# A minibinder against a DUF218 domain-containing protein

The target is a DUF218 domain-containing protein from an Oscillospiraceae bacterium.

Target sequence: MTVCMAAGASGAAAAPPEGAVVVVLGSKVNGSVPSADLWARIGAASRYLKAHPGAVCVACGGQGAGESVPEASAIRDALVRDGVAPARILTEEASATTRENLKNALRVIDSRGLSRTLAVVTDEYHEFRACSLARSLGARPCAVPARTPWYILSACWAREVLALTKYFLVPG

Starting binder sequence: DAQVVRDFFFYLDTDYPTTVGEFRRRLEAFLRAARRLRRAGRVPDRPRFLAFYLVARAVHRAMFG

Structure prediction before any mutation:
């Protein structure tokens, strides 16, 4: 498990395939303000979108505990503020889990006739599971990793080890 | 006890950041609930659940002693 997570984190994506749709996985919003972790994801997404002017983005995530806005809307607003054209950003605001993020993003992508080749933006430790889920849903993912804040990294890695263990041991 | 197990599995399905304290609290609650279910003979999907439980116990030992 740790080797798989490290491989996902250190396996920087090759040049993304033409037409890849950026999918930004949701993370914590404190009230209406993105957490440090979500800012890291937003930064990685912004850099990718600016480097690939033809790419569109799906921002993911519903409204959880302690959040006054959906995570997807916080991501969208931050990307717009950072200079990404609003027309390039789609949202899904109903998901609570990683699988739901990806499933709902693919529903939006399919409805718009966009490619199921995905540039998945999430924390480096999470990329292996996120991409595995995307493949299981019929997409072709590549990783665009965000750097996890150091002070939560050990807990996030440990939780992801258990999440991967559950993912492989409990089908579904 | 079954609800505690389901709550932990839902927690694992999320992608939000977690603190060491939150992780420890949730993991310890899970381990207590899972141990009670095993002793009562109420272990869901016995071989796969036992394997998961042993990994979870090993993670707890590695991080918290």
């Amino acid at each position: 498990m740790t080797v798989c997570m490290a491989a996902g984190a250190s396996g920087a994506a090759a040049a993304p395939p033409e037409g890849a749709v950026v999918v930004v996985l949701g993370s914590k919003v404190n009230g209406s303000v993105p957490s440090a972790d979500l800012w890291a994801r937003i930064g990685a997404a912004s850099r990718y979108l600016k480097a690939h002017p033809g790419a569109v983005c799906v921002a993911c995530g519903g409204q959880g505990a302690g959040e006054s806005v959906p995570e997807a809307s916080a991501i969208r607003d931050a990307l717009v503020r950072d200079g990404v054209a609003p027309a390039r950003i789609l949202t899904e605001e109903a998901s609570a889990t990683t699988r739901e993020n990806l499933k709902n993003a693919l529903r939006v992508i399919d409805s718009r006739g966009l490619s199921r080749t995905l540039a998945v933006v999430t924390d480096e430790y999470h990329e292996f599971r996120a991409c595995s889920l995307a493949r299981s849903l019929g997409a072709r993912p590549c990783a665009v990793p965000a750097r996890t804040p150091w002070y939560i990294l050990s807990a996030c890695w440990a939780r992801e080890v258990l999440a991967l263990t559950k993912y492989f041991l409990v089908p579904g | 006890d079954a609800q505690v197990v389901r709550d932990f599995f839902f927690y694992l399905d999320t992608d939000y950041p977690t603190t060491v304290g939150e992780f420890r609290r949730r993991l310890e609650a899970f381990l207590r609930a899972a141990r009670r279910l095993r002793r009562a003979g109420r272990v869901p999907d016995r071989p796969r659940f036992l394997a998961f439980y042993l990994v979870a116990r090993a993670v707890h030992r590695a991080m918290f002693g």

All structures and binding outcomes here are computed predictions, and none has been measured.

## The binder's first loop and its surroundings

The first candidate, P17I+R48L, leaves predicted binding essentially unchanged. In the binder's first loop, Ile17 keeps proline's contacts with target Lys28 and Asp37 and adds Ile152. In helix 3, Leu48 meets target Leu169, where arginine lay against Pro171. Binder Asp15 loses a backbone hydrogen bond to target Arg41. The starting design remains the template, the running best from which each candidate is made and against which it is judged.

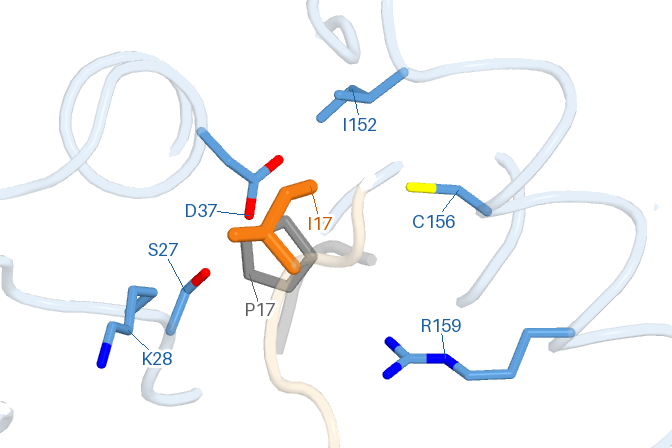
P17I near target Lys28, Asp37 and Ile152, with the old side chain gray, the new one orange and target residues blue. Each close-up shows one of several predicted models, with close polar atoms joined by dashes; the text follows the consensus of the predictions, so the two can differ.

Y16K+R42D gives a predicted gain and becomes the template. Binder Tyr16 offered only a backbone hydrogen bond to target Arg159. Lysine keeps it, rests against Ser27 and forms salt bridges with Glu67 and Glu71. Binder loop position 42 has no steady target contact before or after. Charge pairing is the likely explanation, although the substitutions are not tested separately.

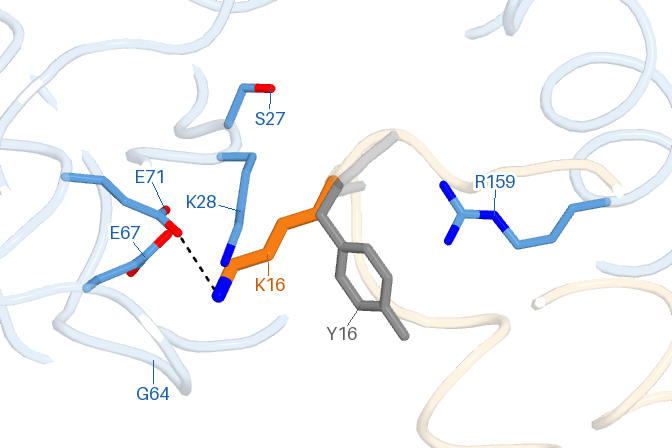
Y16K with target Ser27, Glu67, Glu71 and Arg159.

F10H+K16E brings a large predicted loss, with no reliable bound arrangement. Glu16 would plausibly repel the target glutamates that lysine paired with. In helix 1, His10 replaces a phenylalanine lying against target Thr97 with a smaller, more polar ring. Either substitution could contribute.

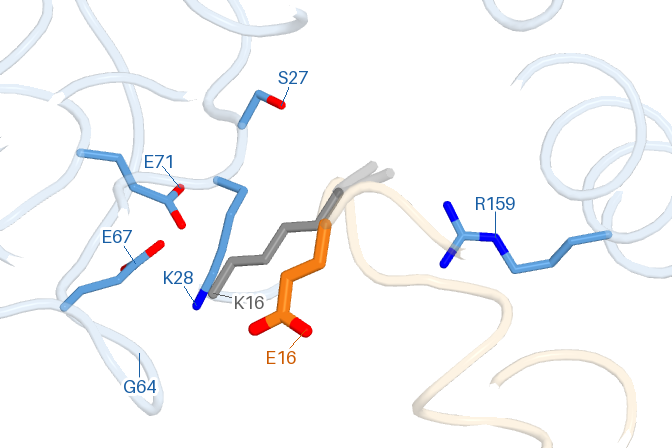
K16E laid onto the template's pose, near target Glu67 and Glu71.

D13R alone causes a large predicted loss, and the binder cannot be placed with confidence. Asp13, at the end of helix 1, touches target Thr97, hydrogen-bonds through its backbone to Thr98 and forms a salt bridge with Lys166. Arginine probably turns that attraction into repulsion while crowding the backbone pairing.

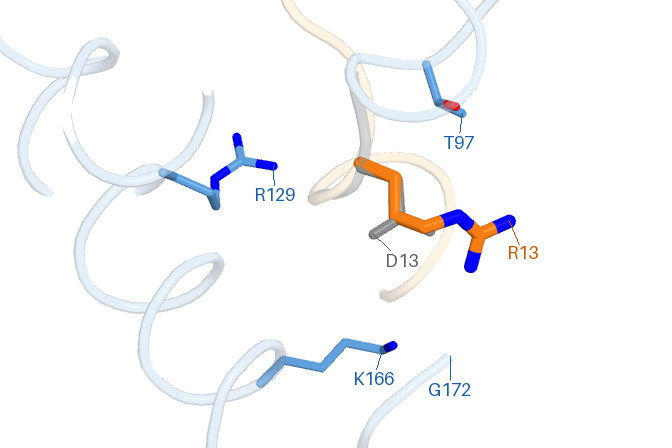
D13R with target Thr97, Arg129 and Lys166.

## Helix 3, helix 1 and the first loop

R46Y makes no appreciable predicted difference and is set aside. Neither side chain at this helix 3 position holds a steady target contact, which probably explains the tolerance.

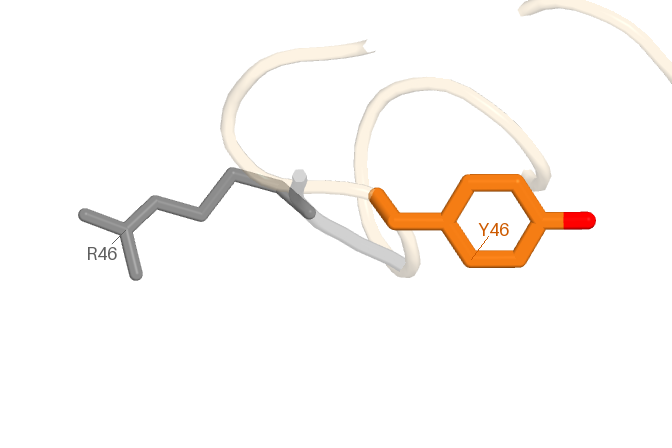
R46Y, with no target residue close enough to be drawn.

For Y11F+K16R, the result is a predicted loss. In helix 1, Phe11 lies against target Arg159 as tyrosine did, and binder Arg16 reproduces lysine's contacts, including the salt bridges to target Glu67 and Glu71. The contacts do not explain the decline, but evidently a positive charge at 16 is no guarantee.

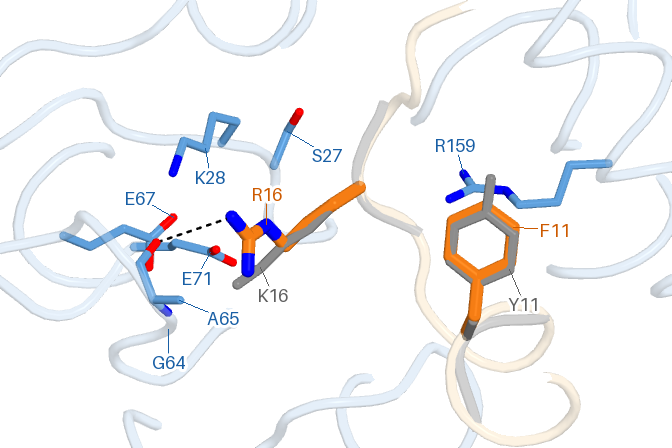
K16R and Y11F with target Glu67, Glu71 and Arg159.

A large predicted loss follows F10Q+T14Y, leaving no dependable model of the complex. Gln10 removes the binder's aromatic ring from target Thr97. Binder Thr14, in the loop, only grazes target Ala96, Thr97, Thr98, Arg129 and Arg159, but so many close neighbours may leave no room for tyrosine. The two effects cannot be separated.

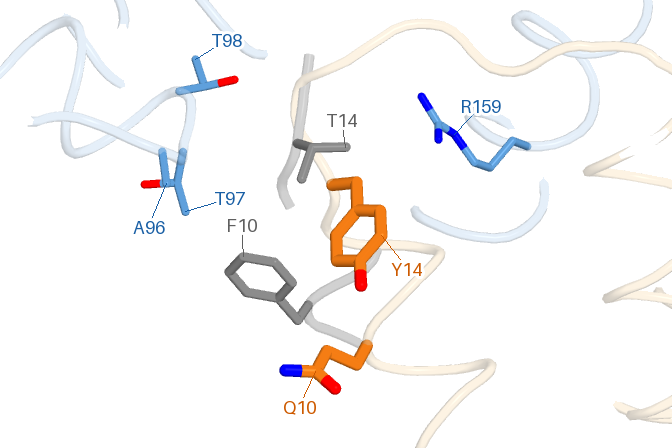
T14Y and F10Q with target Ala96, Thr97, Thr98 and Arg159.

K16G+A56R registers a predicted loss. Binder Gly16 keeps the backbone bond to target Arg159 but gives up Ser27 and the glutamate salt bridges, and may loosen the loop. In helix 3, Arg56 puts a bulky, charged residue against hydrophobic target Leu162, where alanine sat. Either could outweigh the new contacts binder Phe52 makes with target Leu169 and Val170.

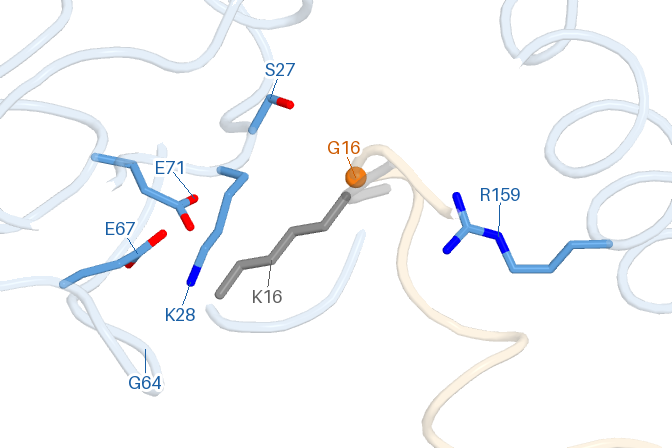
K16G with target Ser27, Glu67, Glu71 and Arg159.

With P17L, the prediction stays level and the template stands. Binder Leu17 keeps target Asp37 and Ile152 but leaves Lys28. Binder Asp15 gains a hydrogen bond to target Tyr125, while binder Lys16 loses its bridge to Glu67. Position 17 appears to accept several nonpolar side chains.

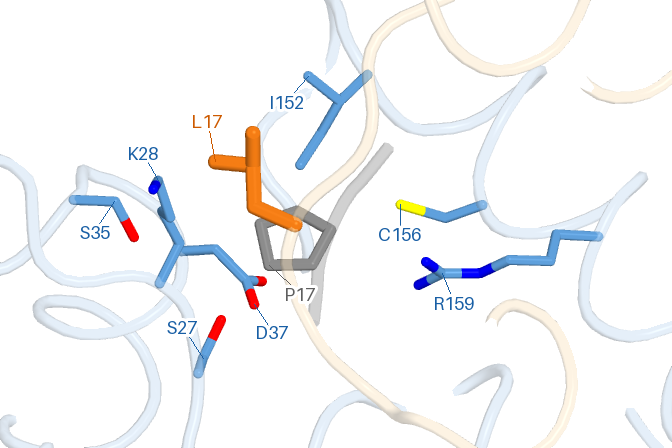
P17L with target Lys28, Asp37 and Ile152.

R48L on its own is also neutral in the prediction and is not kept. In this template, binder Arg48 rests on target Leu169 and hydrogen-bonds to its backbone. Leucine retains only the nonpolar contact, so that hydrogen bond seems dispensable.

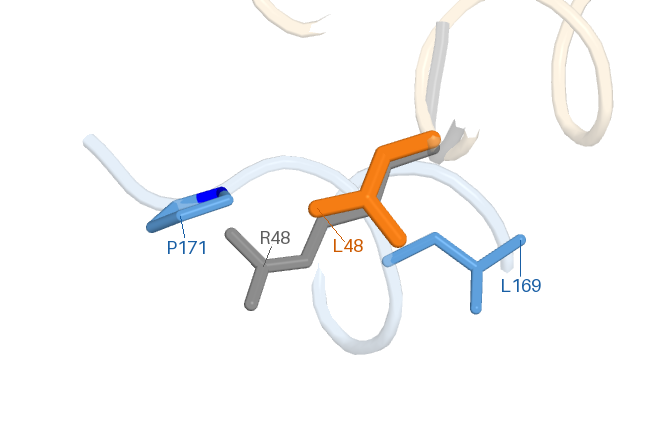
R48L with target Leu169 and Pro171.

## The middle of helix 3

L54R+V55R produces a large predicted gain and becomes the template. Binder Val55 simply touched target Thr165; arginine, with its long stem and polar tip, both touches it and hydrogen-bonds to it. Binder position 54 has no steady target contact with either side chain.

The loop's contacts change too. Binder Thr14 and Asp15 gain backbone hydrogen bonds to target Arg129 and Tyr125, respectively, while binder Lys16 loses its bridge to Glu67. The benefit may therefore involve the seating of the whole binder.

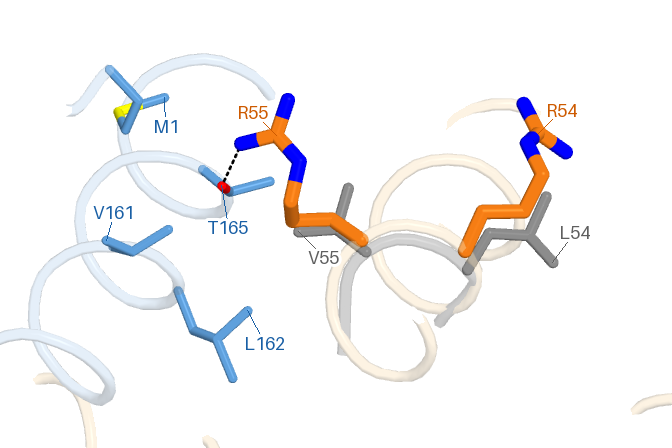
V55R and L54R with target Val161, Leu162 and Thr165.

Y11F+R55I shows a large predicted loss. Binder Phe11 still meets target Arg159. Binder Ile55 touches target Thr165 but has no polar group to bond with it. The loop's backbone bonds to target Arg129 and Tyr125 disappear, and the Glu67 bridge returns. Y11F also appeared in an earlier losing pair, so it may share responsibility.

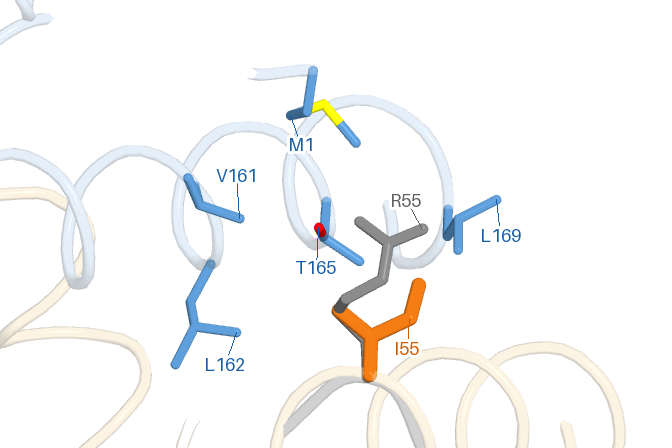
R55I with target Leu162, Thr165 and Leu169.

F9Y+R55V likewise ends in a large predicted loss. In helix 1, Tyr9 lies against target Lys166 as phenylalanine did. Binder Val55 forfeits the hydrogen bond to target Thr165, and the loop reverts in the same way. Arg54 is still in the binder, so it does not preserve the gain in this combination.

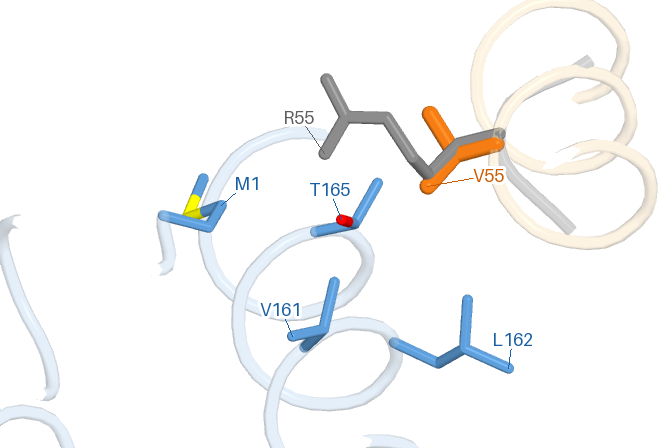
R55V, from F9Y+R55V, with target Leu162 and Thr165.

V4T+R55V yields a predicted loss, though a less severe one. Position 4, in helix 1, has no steady target contact as either residue. The hydrogen bonds to target Thr165, Arg129 and Tyr125 again vanish. Each removal of binder Arg55 comes with another substitution, but the repeated pattern suggests that this arginine supports the interface, including the loop's bonds.

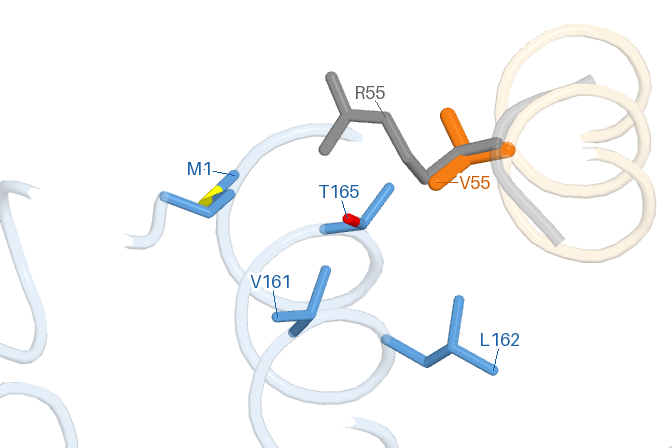
R55V, from V4T+R55V, with target Val161, Leu162 and Thr165.

## Where helices 1 and 2 meet the loop

L12F+D13R incurs a large predicted loss, with no trustworthy placement of the binder. Binder Leu12 nestles against target Arg159, Leu162 and Ala163 and makes a backbone hydrogen bond to Arg129. Phenylalanine might crowd that site, but D13R, which removes the partner of target Lys166, was already this damaging alone. The effect of L12F remains unknown.

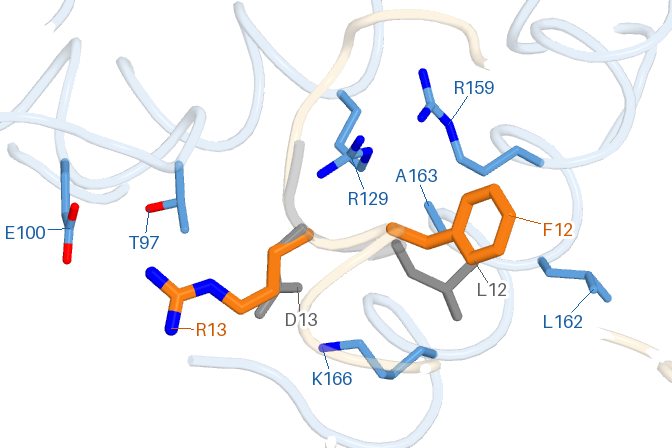
L12F and D13R laid onto the template's pose, near target Arg129, Leu162, Ala163 and Lys166.

V20S delivers a predicted gain and becomes the template. In helix 2, valine brushes target Ser154 and Ala155, while serine brushes only Ala155. No new contact explains the gain; a small polar residue may simply suit this edge of the interface.

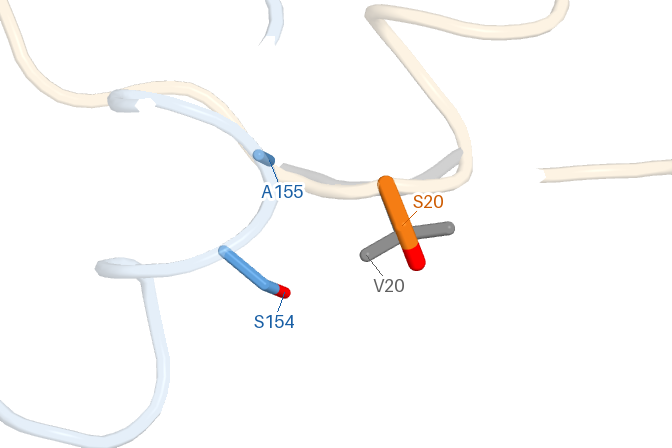
V20S with target Ser154 and Ala155.

The outcome of T18Y is a large predicted loss. In the loop, Thr18 fits against target Ala155, Cys156 and Arg159. Tyrosine keeps Arg159 and adds a hydrogen bond to it, but leaves Ala155 and Cys156. Binder Asp15 also loses its backbone bond to target Tyr125. The ring is probably too large for threonine's niche.

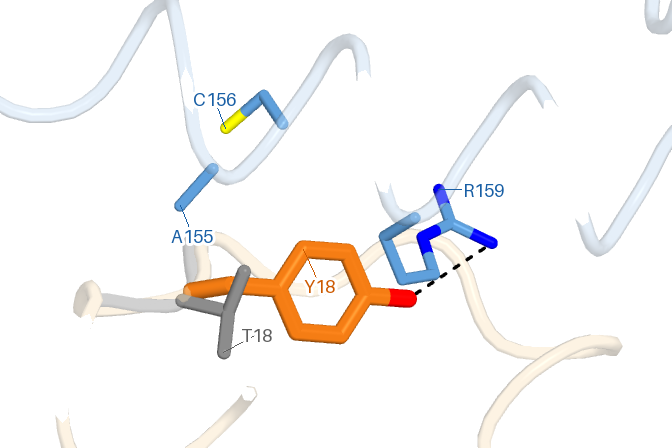
T18Y with target Ala155, Cys156 and Arg159.

## What the target wants from a binder

The best design carries Y16K+V20S+R42D+L54R+V55R. It shows a large predicted gain over the start, and its interface is modelled with confidence.

Final binder sequence: DAQVVRDFFFYLDTDKPTTSGEFRRRLEAFLRAARRLRRAGDVPDRPRFLAFYRRARAVHRAMFG

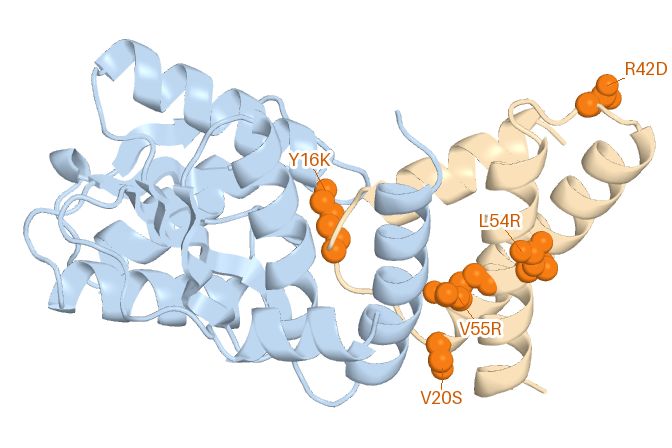
The final complex, with the target pale blue, the binder pale orange and side chains that differ from the start as orange spheres.

The predictions favor complementary charges around the binder's first loop: Asp13 facing target Lys166, and Lys16 facing target Glu71. Binder Asp15, never varied, pairs with target Arg41 and hydrogen-bonds to Thr122, Tyr125 and His126. Compact side chains seem to suit binder positions 14, 18 and 20, with threonine, threonine and serine in the best design.

On the helices, the predictions favor Arg55, long and able to donate a hydrogen bond, against target Thr165. Target Leu162 is surrounded by nonpolar binder residues: Phe8, Leu12, Phe23, Phe52, Ala56 and Val59. Their importance is inferred from contacts, as none is changed alone. Binder Phe10 and Tyr11 are also prudent to keep, since every pair that replaces one brings a predicted loss. Binder positions 17, 46 and 48 tolerate the replacements tried.

The clearest things to avoid, by these predictions, are arginine at binder position 13 and tyrosine at 18. Paired substitutions also warn against a negative charge at 16, a bulky ring at 14 and a purely nonpolar side chain at 55.